# Antibody substitutions against a VOC family protein from Actinomycetes

The target, a VOC family protein from Actinomycetes: MVVVEQSPDLSADHHDRRRPGLNHLAFHVADRAALDSLTAEAPAHGWRLLHPDRHPHAGGEGHVAAYLEDEAGYEVELVAASTPRP

The starting antibody Fv, numbered sequentially along each chain: VH: EVQLVQSGAEVKKPGESLKISCKASGYTFTDNNIGWVRQMPGKGLEWMGIILLKLSRTRYSPSFQGQVTISADKSISTAYLQWSSLKASDTAMYYCARVNRANFAEDYWGQGTLVTVSS VL: DIQMTQSPSSLSASVGDRVTITCQASQDVEIFVNWYQQKPGKAPKLLIYDASKLQTGVPSRFSGSGSGTDFTLTISSLQPEDIATYYCQQTDVKRPRTFGQGTKVEIK

Predicted starting complex, target first:
């Protein structure tokens, strides 16, 4: 069983301004590999990847993140600590 | 082998109540959701609503909000669609469908329950 | 609410023809569109999810494409068993899911 909502290794951030008017939680993950692993597992737990055409840069150039939405409409952002890809 | 087996056809009069059922088997019931879809005679598919089983939350299309009740009994893996007072315009085929939590699609469907409401 | 408009409402084609059905969303739905087949007298069957992903057990002559507001279901070589009505559906979780009005496909 994998839970993607609350983790001691994640940092919640309600102050993310990259998506105006969006009410979501942001969590930091260790690196791009952790991001990819959690994103791949998310559908099995009722979370789908938003903005797949812009992933992993939907939050802008230099920002590496996955935006996930659960079956109830809650959104979370997983932000990788690694440097962005050129 | 995922199966959704619906209760049998109903013939009712306006003003009567009705509760139809959808029994799921072949998977852990709360691992996916159940949606309901109406198809009026000769017409297309209309999404009525969904019950989110792990969350115990129900969502309705605006056209059906207040007109029907979607519920479930998890102990017998059964979802329900219920009217308190039927109208002739409720005459239709009603389908339940499993909504897969991994891809948000209605991937398995019941055989349908025909409800006929006439004077 | 998001409206899904299908074109055409019906079509008639020969076995072996390439058939294309379109679906237009009233708002951007990204890739979150499914396609269903309903044969006469039967329950619907899922063909395509997330605009282009083929459901297990569905023949490879079926394919889907599109993003944003414009989506297409293609049958590369129509077969007699493909006589059915086809529906698109957007799968938003915050707003009600909605089906297109359907496209009836017949063999000439």
């Amino acid at each position: 069983m994998v839970v993607v909502e609350q983790s001691p290794d994640l940092s919640a951030d309600h102050h993310d301004r990259r998506r105006p008017g969006l009410n979501h939680l942001a969590f930091h993950v260790a690196d791009r590999a952790a991001l990819d692993s959690l994103t791949a597992e998310a559908p099995a737990h009722g979370w789908r990847l938003l903005h797949p055409d812009r992933h992993p840069h939907a939050g802008g150039e230099g920002h590496v993140a996955a935006y996930l939405e659960d079956e109830a409409g809650y959104e979370v952002e997983l932000v990788a600590a690694s440097t962005p890809r050129p | 082998e995922v199966q959704l087996v619906q209760s049998g056809a109903e013939v009712k009069k306006p003003g009567e109540s009705l509760k139809i059922s959808c029994k799921a088997s072949g998977y852990t019931f709360t691992d996916n959701n159940i949606g309901w879809v109406r198809q009026m005679p000769g017409k297309g598919l209309e999404w009525m609503g969904i019950i989110l089983l792990k969350l115990s939350r129900t969502r309705y299309s605006p056209s059906f909000q207040g007109q029907v009740t979607i519920s479930a009994d998890k102990s017998i893996s059964t979802a329900y669609l219920q009217w308190s007072s039927l109208k002739a315009s409720d005459t239709a085929m009603y389908y339940c469908a499993r909504v897969n939590r991994a891809n948000f699609a209605e991937d398995y469907w019941g055989q349908g329950t025909l409800v006929t409401v006439s004077s | 609410d998001i409206q899904m408009t299908q074109s055409p409402s019906s079509l008639s084609a020969s076995v072996g023809d390439r058939v294309t059905i379109t679906c237009q969303a009233s708002q951007d739905v990204e890739i979150f569109v499914n396609w269903y087949q309903q044969k006469p007298g039967k329950a619907p069957k899922l063909l395509i999810y997330d605009a282009s992903k083929l459901q297990t057990g569905v023949p490879s002559r079926f394919s889907g494409s599109g993003s944003g507001t414009d989506f297409t279901l293609t049958i590369s070589s129509l077969q007699p068993e493909d006589i059915a009505t086809y529906y698109c559906q957007q799968t938003d979780v915050k707003r009600p899911r909605t089906f297109g009005q359907g496209t009836k496909v017949e063999i000439k």

All structures and binding outcomes here were predicted computationally, and none was measured.

## Heavy-chain L52F and light-chain T91K

Heavy-chain Leu52, in CDR-H2, rested against the target's Glu71 and Ala72, while light-chain Thr91, in CDR-L3, hydrogen-bonded to the target's Arg48. Applied to the starting design, L52F/T91K was predicted to be detrimental to binding. Phe52 lost Ala72, and Lys91 kept only its backbone bond while bringing positive charge near an arginine. Either substitution could have been responsible.

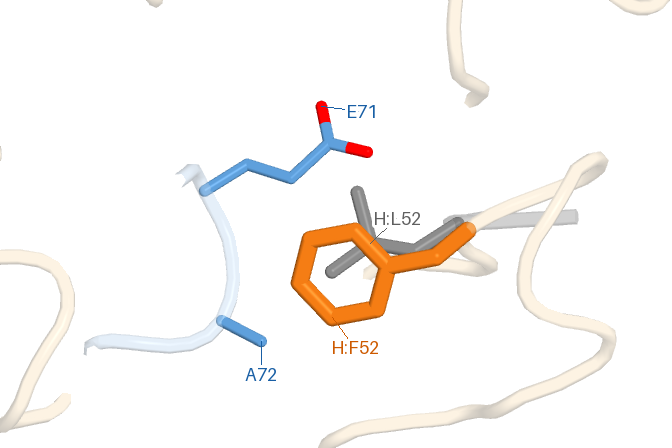
Heavy-chain L52F beside the target's Glu71 and Ala72, with the old side chain gray, the new one orange and target residues blue. Only one of the repeated predictions is pictured each time, with dashes for its possible hydrogen bonds; a bond that most other predictions lack is treated as absent in the text.

## Heavy-chain L55S/R101V

Leu55 only grazed the target's Glu71 and Ala72. Arg101, in CDR-H3, formed a salt bridge with Glu71, hydrogen-bonded to the target's His45 backbone and lay against Gly46. The computed call on L55S/R101V was weaker binding. Ser55 made no steady contact and Val101 kept only Gly46, so losing arginine's polar reach was a plausible cause.

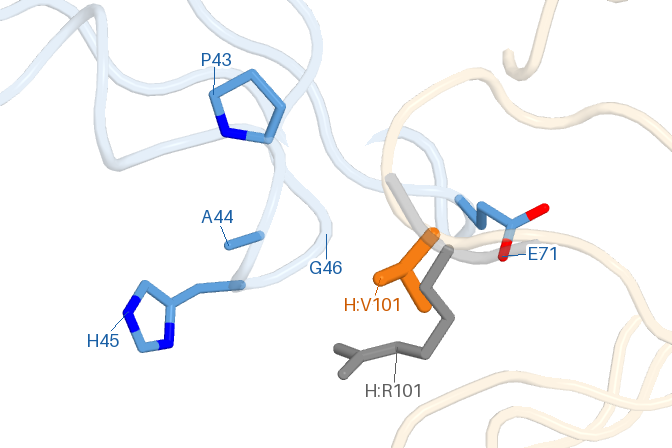
Heavy-chain R101V with target residues Pro43 to Gly46 and Glu71.

## Heavy-chain R101K and light-chain K94R

This candidate exchanged positive residues at heavy-chain Arg101 and at light-chain Lys94, which formed salt bridges with the target's Glu69 and Glu75. The R101K/K94R variant was predicted to bind about as well as the starting design, which remained the current lead. Lys101 bonded to the target's Ala44 backbone, and Arg94 had no steady contact. Light-chain Arg97 took over the bridge to Glu71, perhaps offsetting the losses.

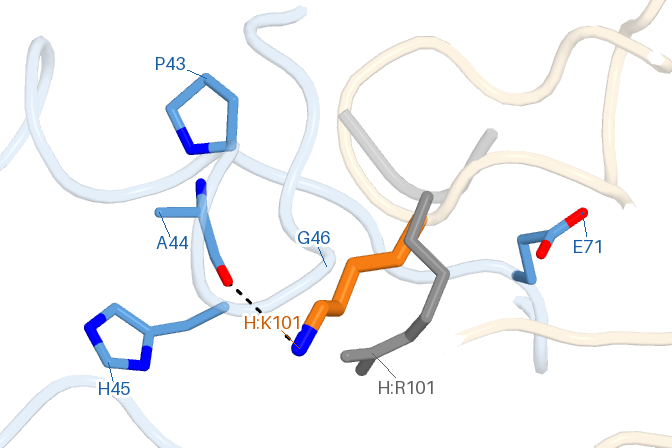
Heavy-chain R101K with target residues Pro43 to Gly46 and Glu71.

## Light-chain V93Y/K94Y

Val93 sat against the target's Glu69 and Glu71, next to Lys94 and its salt bridges. V93Y/K94Y was flagged as probably looser than the current lead. The tyrosines reached the target's His14, with Tyr94 also contacting Asp16 to Arg18, but the bridges vanished and the heavy chain lost contacts with Ala72. The bulky rings seemingly traded away more than they gained.

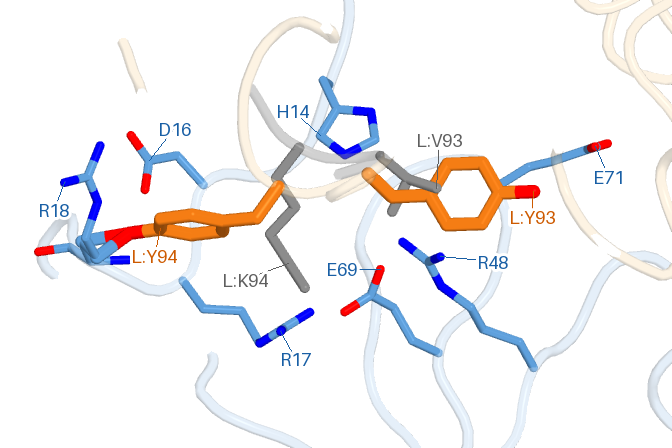
Light-chain V93Y/K94Y, with the old binder laid onto the new pose, near the target's His14, Asp16 to Arg18, Arg48, Glu69 and Glu71.

## Light-chain T91N

Thr91 held the target's Arg48 through both backbone and side chain. With T91N made, the binder was expected to grip more tightly, and this candidate became the current lead. Asn91 kept the same kinds of bond. Meanwhile, heavy-chain Ile50 met the target's Glu71, and heavy-chain Arg101 switched from bonding Glu71 and His45 to the Ala44 backbone. The gain may have come from this wider settling.

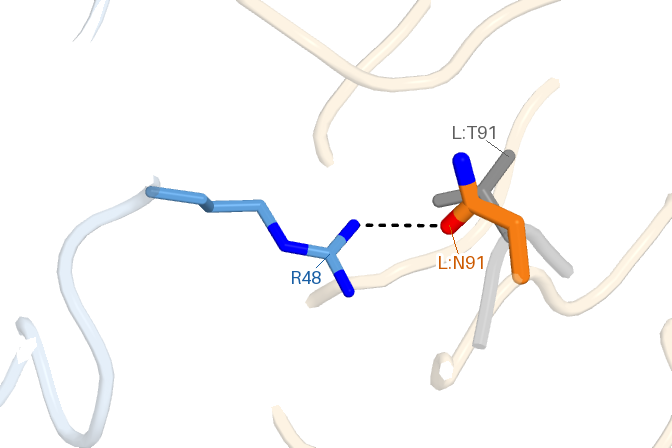
Light-chain T91N beside the target's Arg48.

## Heavy-chain N103R

Asn103, in CDR-H3, just brushed the target's Arg48. In the current lead, N103R was predicted to harm binding. Arg103 found no steady partner, and the shifts at heavy-chain Ile50 and Arg101 that had accompanied T91N were reversed. Extra positive charge near Arg48 may have unsettled the loop.

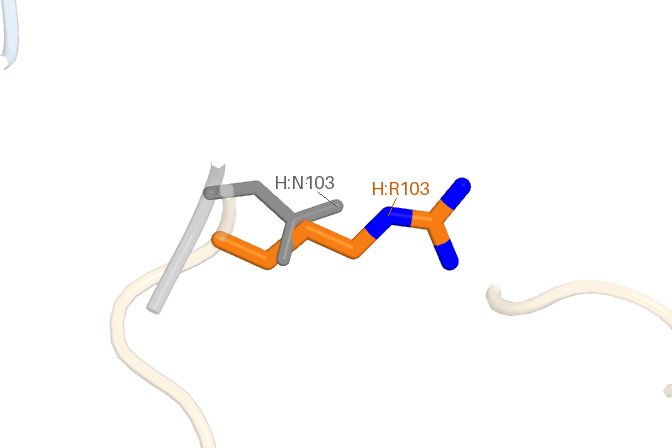
Heavy-chain N103R, with no target residue close enough to be drawn.

## Heavy-chain V99I and light-chain D92Q

Heavy-chain Val99 was at the fringe of the target's Glu71, and light-chain Asp92 lay close to the similarly charged Glu69. The predicted verdict on V99I/D92Q was tighter binding, and both substitutions were carried forward. Ile99 still hardly reached Glu71, and Gln92 only skimmed the target's Arg48. Relief of charge repulsion was the likeliest reason, although neither change was tried alone.

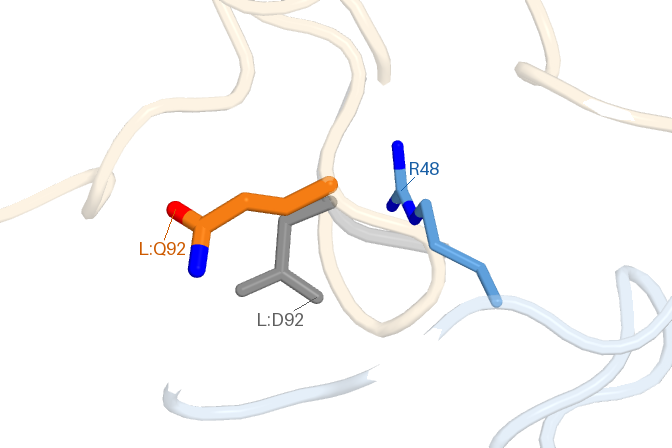
Light-chain D92Q near the target's Arg48.

## Light-chain F32R/Q92E

Phe32, in CDR-L1, lay against the target's Arg48 and Leu50, while Gln92 made only glancing contact with Arg48. The F32R/Q92E variant was modelled as binding worse than the current lead. Arg32 bonded to the target's Leu49 backbone but lost Leu50 and put like charge beside Arg48. Glu92 remained peripheral, and light-chain Asn91 lost its side-chain bond to Arg48.

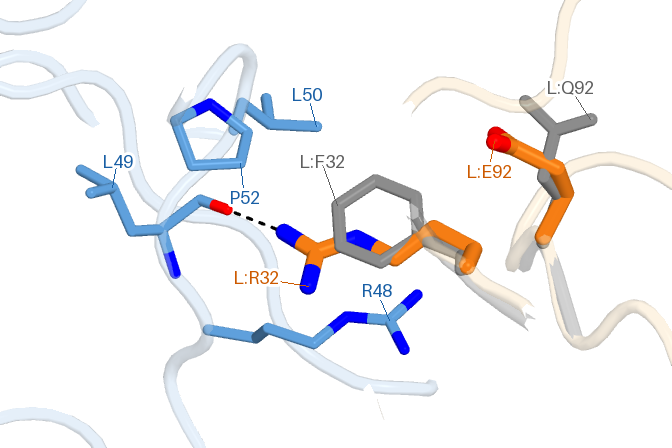
Light-chain F32R/Q92E, with the old binder laid onto the new pose, beside the target's Arg48, Leu49, Leu50 and Pro52.

## Light-chain F32R

This candidate replaced Phe32, the ring against the target's Arg48 and Leu50, while keeping Gln92. F32R alone came out as probably looser than the current lead. Arg32 made the same contacts as before, so this substitution sufficed for a predicted loss. An aromatic face can accommodate both arginine and leucine, and a backbone bond apparently could not make up for replacing it with a repelling charge.

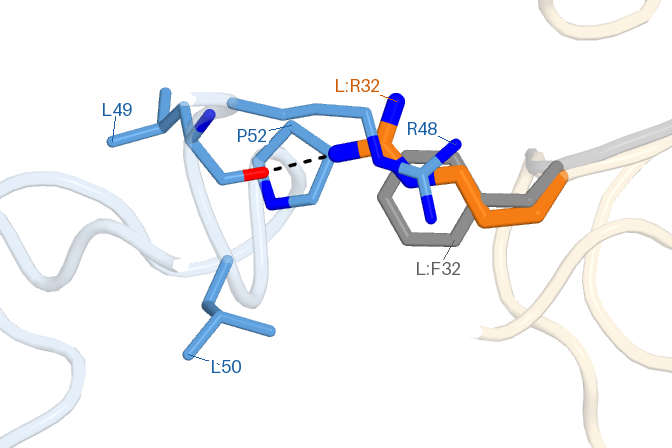
Light-chain F32R beside the target's Arg48, Leu49, Leu50 and Pro52.

## Light-chain N91S

Asn91 hydrogen-bonded to the target's Arg48 through backbone and side chain. Once N91S was made, the binder was expected to hold on more loosely. Ser91 preserved those bonds, so they did not explain the result. Heavy-chain Arg101 swung from the target's Ala44 back to Glu71, and light-chain Arg97 lost its bridge there, suggesting that asparagine supported the surrounding arrangement better than serine or threonine.

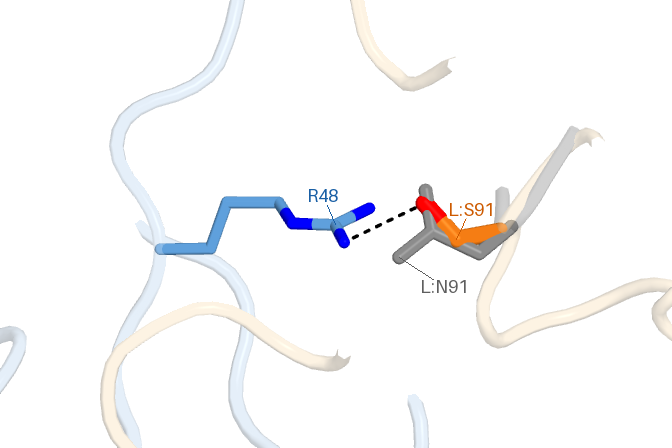
Light-chain N91S beside the target's Arg48.

## Heavy-chain L52E/R101P

Leu52 covered the target's Glu71 and Ala72, and Arg101 bonded to the Ala44 backbone while touching Ala44 and Gly46. Together, L52E/R101P was predicted to be severely detrimental to binding. No reliable pose emerged, so new contacts could not be read. Glutamate might have repelled Glu71, and proline might have distorted CDR-H3.

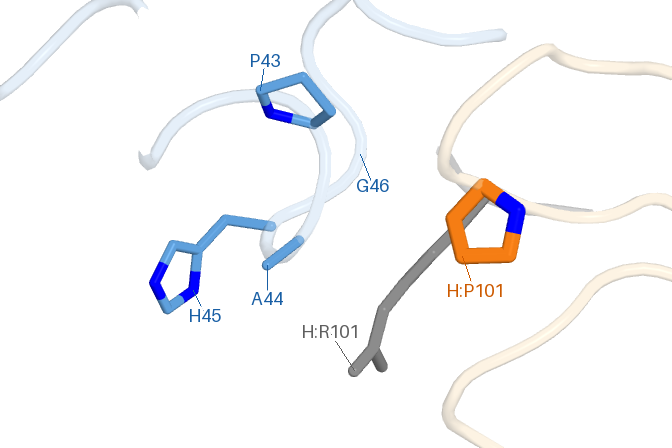
Heavy-chain R101P with target residues Pro43 to Gly46.

## Heavy-chain A102Y

Ala102, in CDR-H3, nestled against Pro43 in a target helix. For A102Y, the computed call was weaker binding. Tyr102 touched both Pro43 and Ala44, but neighboring heavy-chain Arg101 lost contact with the target's Gly46. The larger ring may have nudged the loop out of place.

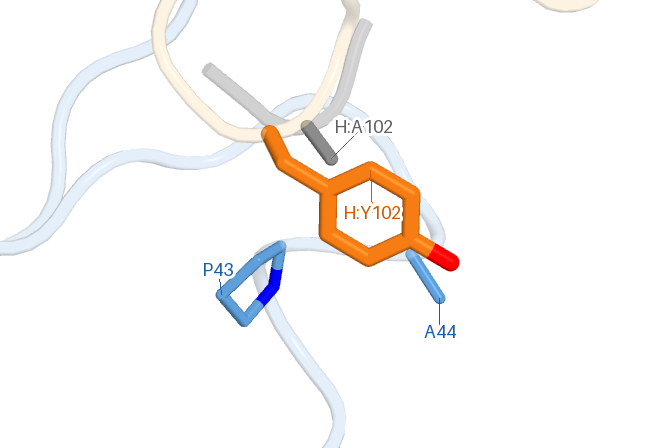
Heavy-chain A102Y beside the target's Pro43 and Ala44.

## Heavy-chain R101L

Here only Arg101 changed, the residue bonded to the target's Ala44 backbone at the end of the helix. The R101L variant was predicted to bind far worse than the current lead. Leu101 rested against the target's His45 and Gly46 without a hydrogen bond. Exposed backbone carbonyls at a helix end suit a positive hydrogen-bond donor, which probably explained why leucine fared so poorly.

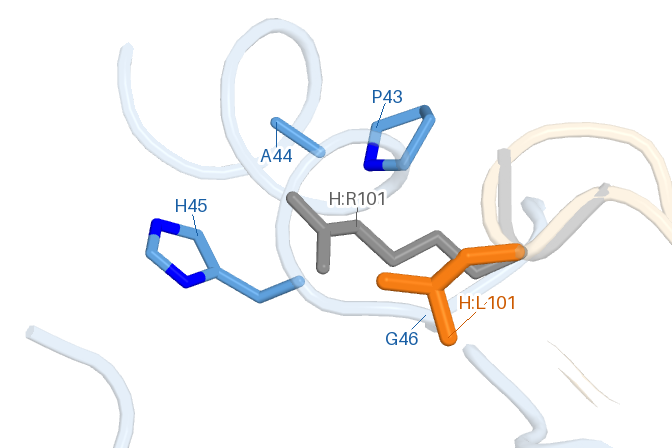
Heavy-chain R101L, with the old binder laid onto the new pose, beside target residues Pro43 to Gly46.

## Heavy-chain R101H and light-chain F32R

Heavy-chain Arg101 contacted the target's Ala44 and Gly46, and light-chain Phe32 its Arg48 and Leu50. R101H/F32R was flagged as probably looser than the current lead. His101 kept arginine's contacts, including the backbone bond, while Arg32 again crowded Arg48 with like charge. Since F32R was unfavorable alone, histidine's own effect remained unclear.

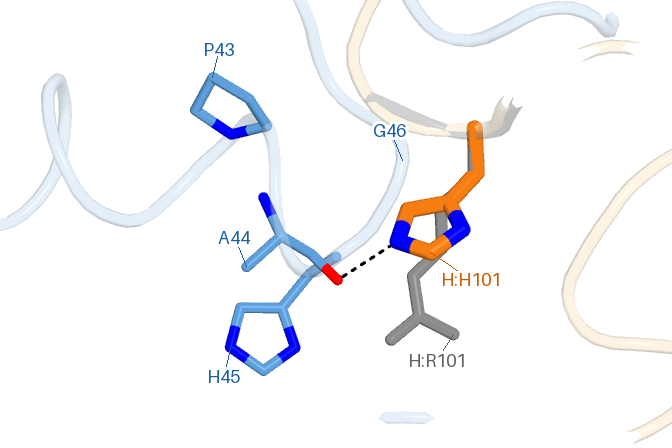
Heavy-chain R101H with target residues Pro43 to Gly46.

## Heavy-chain F104P and light-chain R97E

Heavy-chain Phe104 spanned the target's Gly46, Arg48, Asp70 and Glu71, and light-chain Arg97 formed a salt bridge with Glu71. With F104P/R97E in place, the predicted grip was far looser. Pro104 retained only Arg48, and Glu97 had no steady contact. Losing a central ring and reversing a charge near Glu71 could both have contributed.

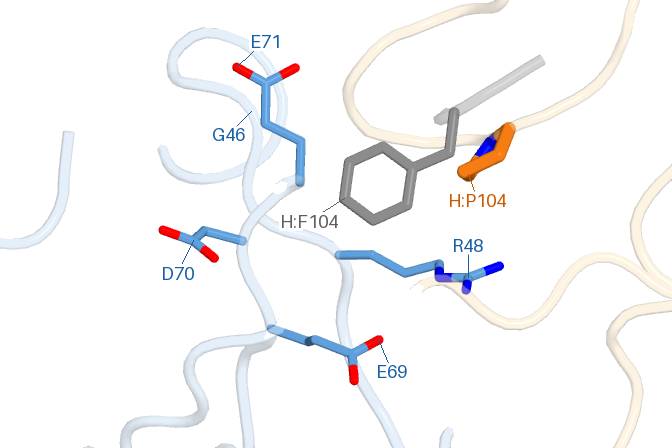
Heavy-chain F104P with the target's Gly46, Arg48 and Glu69 to Glu71.

## Heavy-chain I99K/E106M

In CDR-H3, Ile99 scarcely reached the target's Glu71, and Glu106 had no steady target contact. Applied to the current lead, I99K/E106M was predicted to benefit binding, and both substitutions were kept. Lys99 lay against Glu71 and formed a salt bridge with it, while Met106 stayed clear of the target. Light-chain Asn91 lost its side-chain bond to Arg48. The new bridge probably drove the gain, though removing Glu106's negative charge may also have helped.

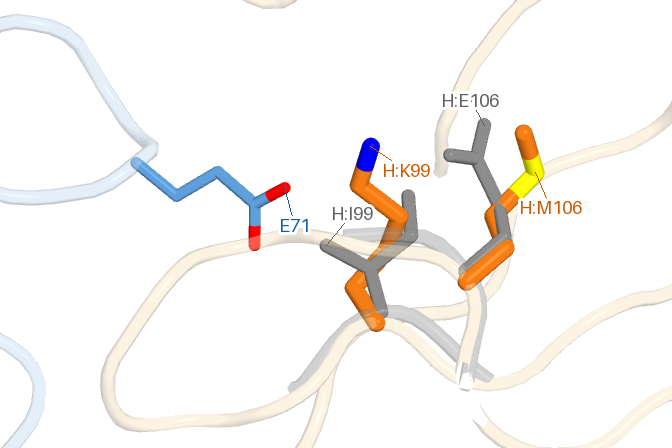
Heavy-chain I99K/E106M, with the old binder laid onto the new pose, near the target's Glu71.

## The resulting design

The best design overall carried heavy-chain V99K/E106M and light-chain T91N/D92Q. It was predicted to bind far better than the starting antibody, with a confidently modelled interface.

Its sequence: VH: EVQLVQSGAEVKKPGESLKISCKASGYTFTDNNIGWVRQMPGKGLEWMGIILLKLSRTRYSPSFQGQVTISADKSISTAYLQWSSLKASDTAMYYCARKNRANFAMDYWGQGTLVTVSS VL: DIQMTQSPSSLSASVGDRVTITCQASQDVEIFVNWYQQKPGKAPKLLIYDASKLQTGVPSRFSGSGSGTDFTLTISSLQPEDIATYYCQQNQVKRPRTFGQGTKVEIK

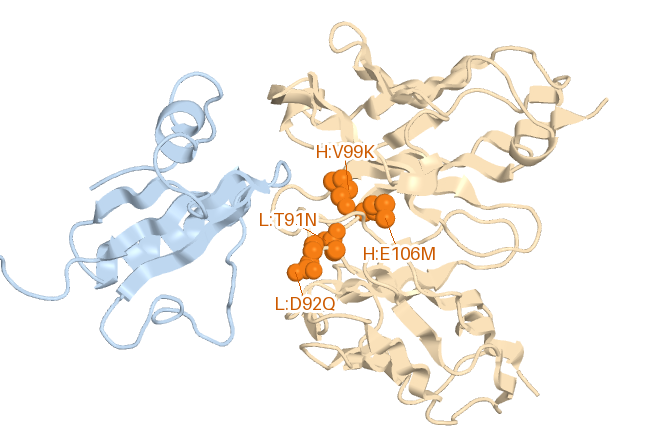
The whole final complex, with the target pale blue, the binder pale orange and side chains that differ from the start as orange spheres.

## What this target wants from a binder

The predictions favored surrounding the target's Glu71 with positive and hydrogen-bonding side chains: heavy-chain Lys99 and Asn33, and light-chain Arg97. Heavy-chain Ile50, Leu52 and Phe104 and light-chain Val93 supplied nonpolar packing around it. Nearby, the target's Glu69 seemed to prefer a neutral residue to aspartate at light-chain position 92. Light-chain Lys94 bridged Glu69 and Glu75, although one candidate lost those bridges at no net predicted cost.

At the target's Arg48, the models favored an aromatic ring at light-chain position 32 and asparagine at 91. The helix end around Ala44 suited a long, positive donor at heavy-chain position 101, arginine or possibly lysine, with a small alanine beside it at 102.

The predictions argued against positive charge near Arg48, nonpolar residues at heavy-chain position 101, and tyrosines at heavy-chain 102 or jointly at light-chain 93 and 94. Both candidates that paired a CDR-H3 proline with a new glutamate near Glu71 were predicted to be far weaker, so those combinations are also best avoided.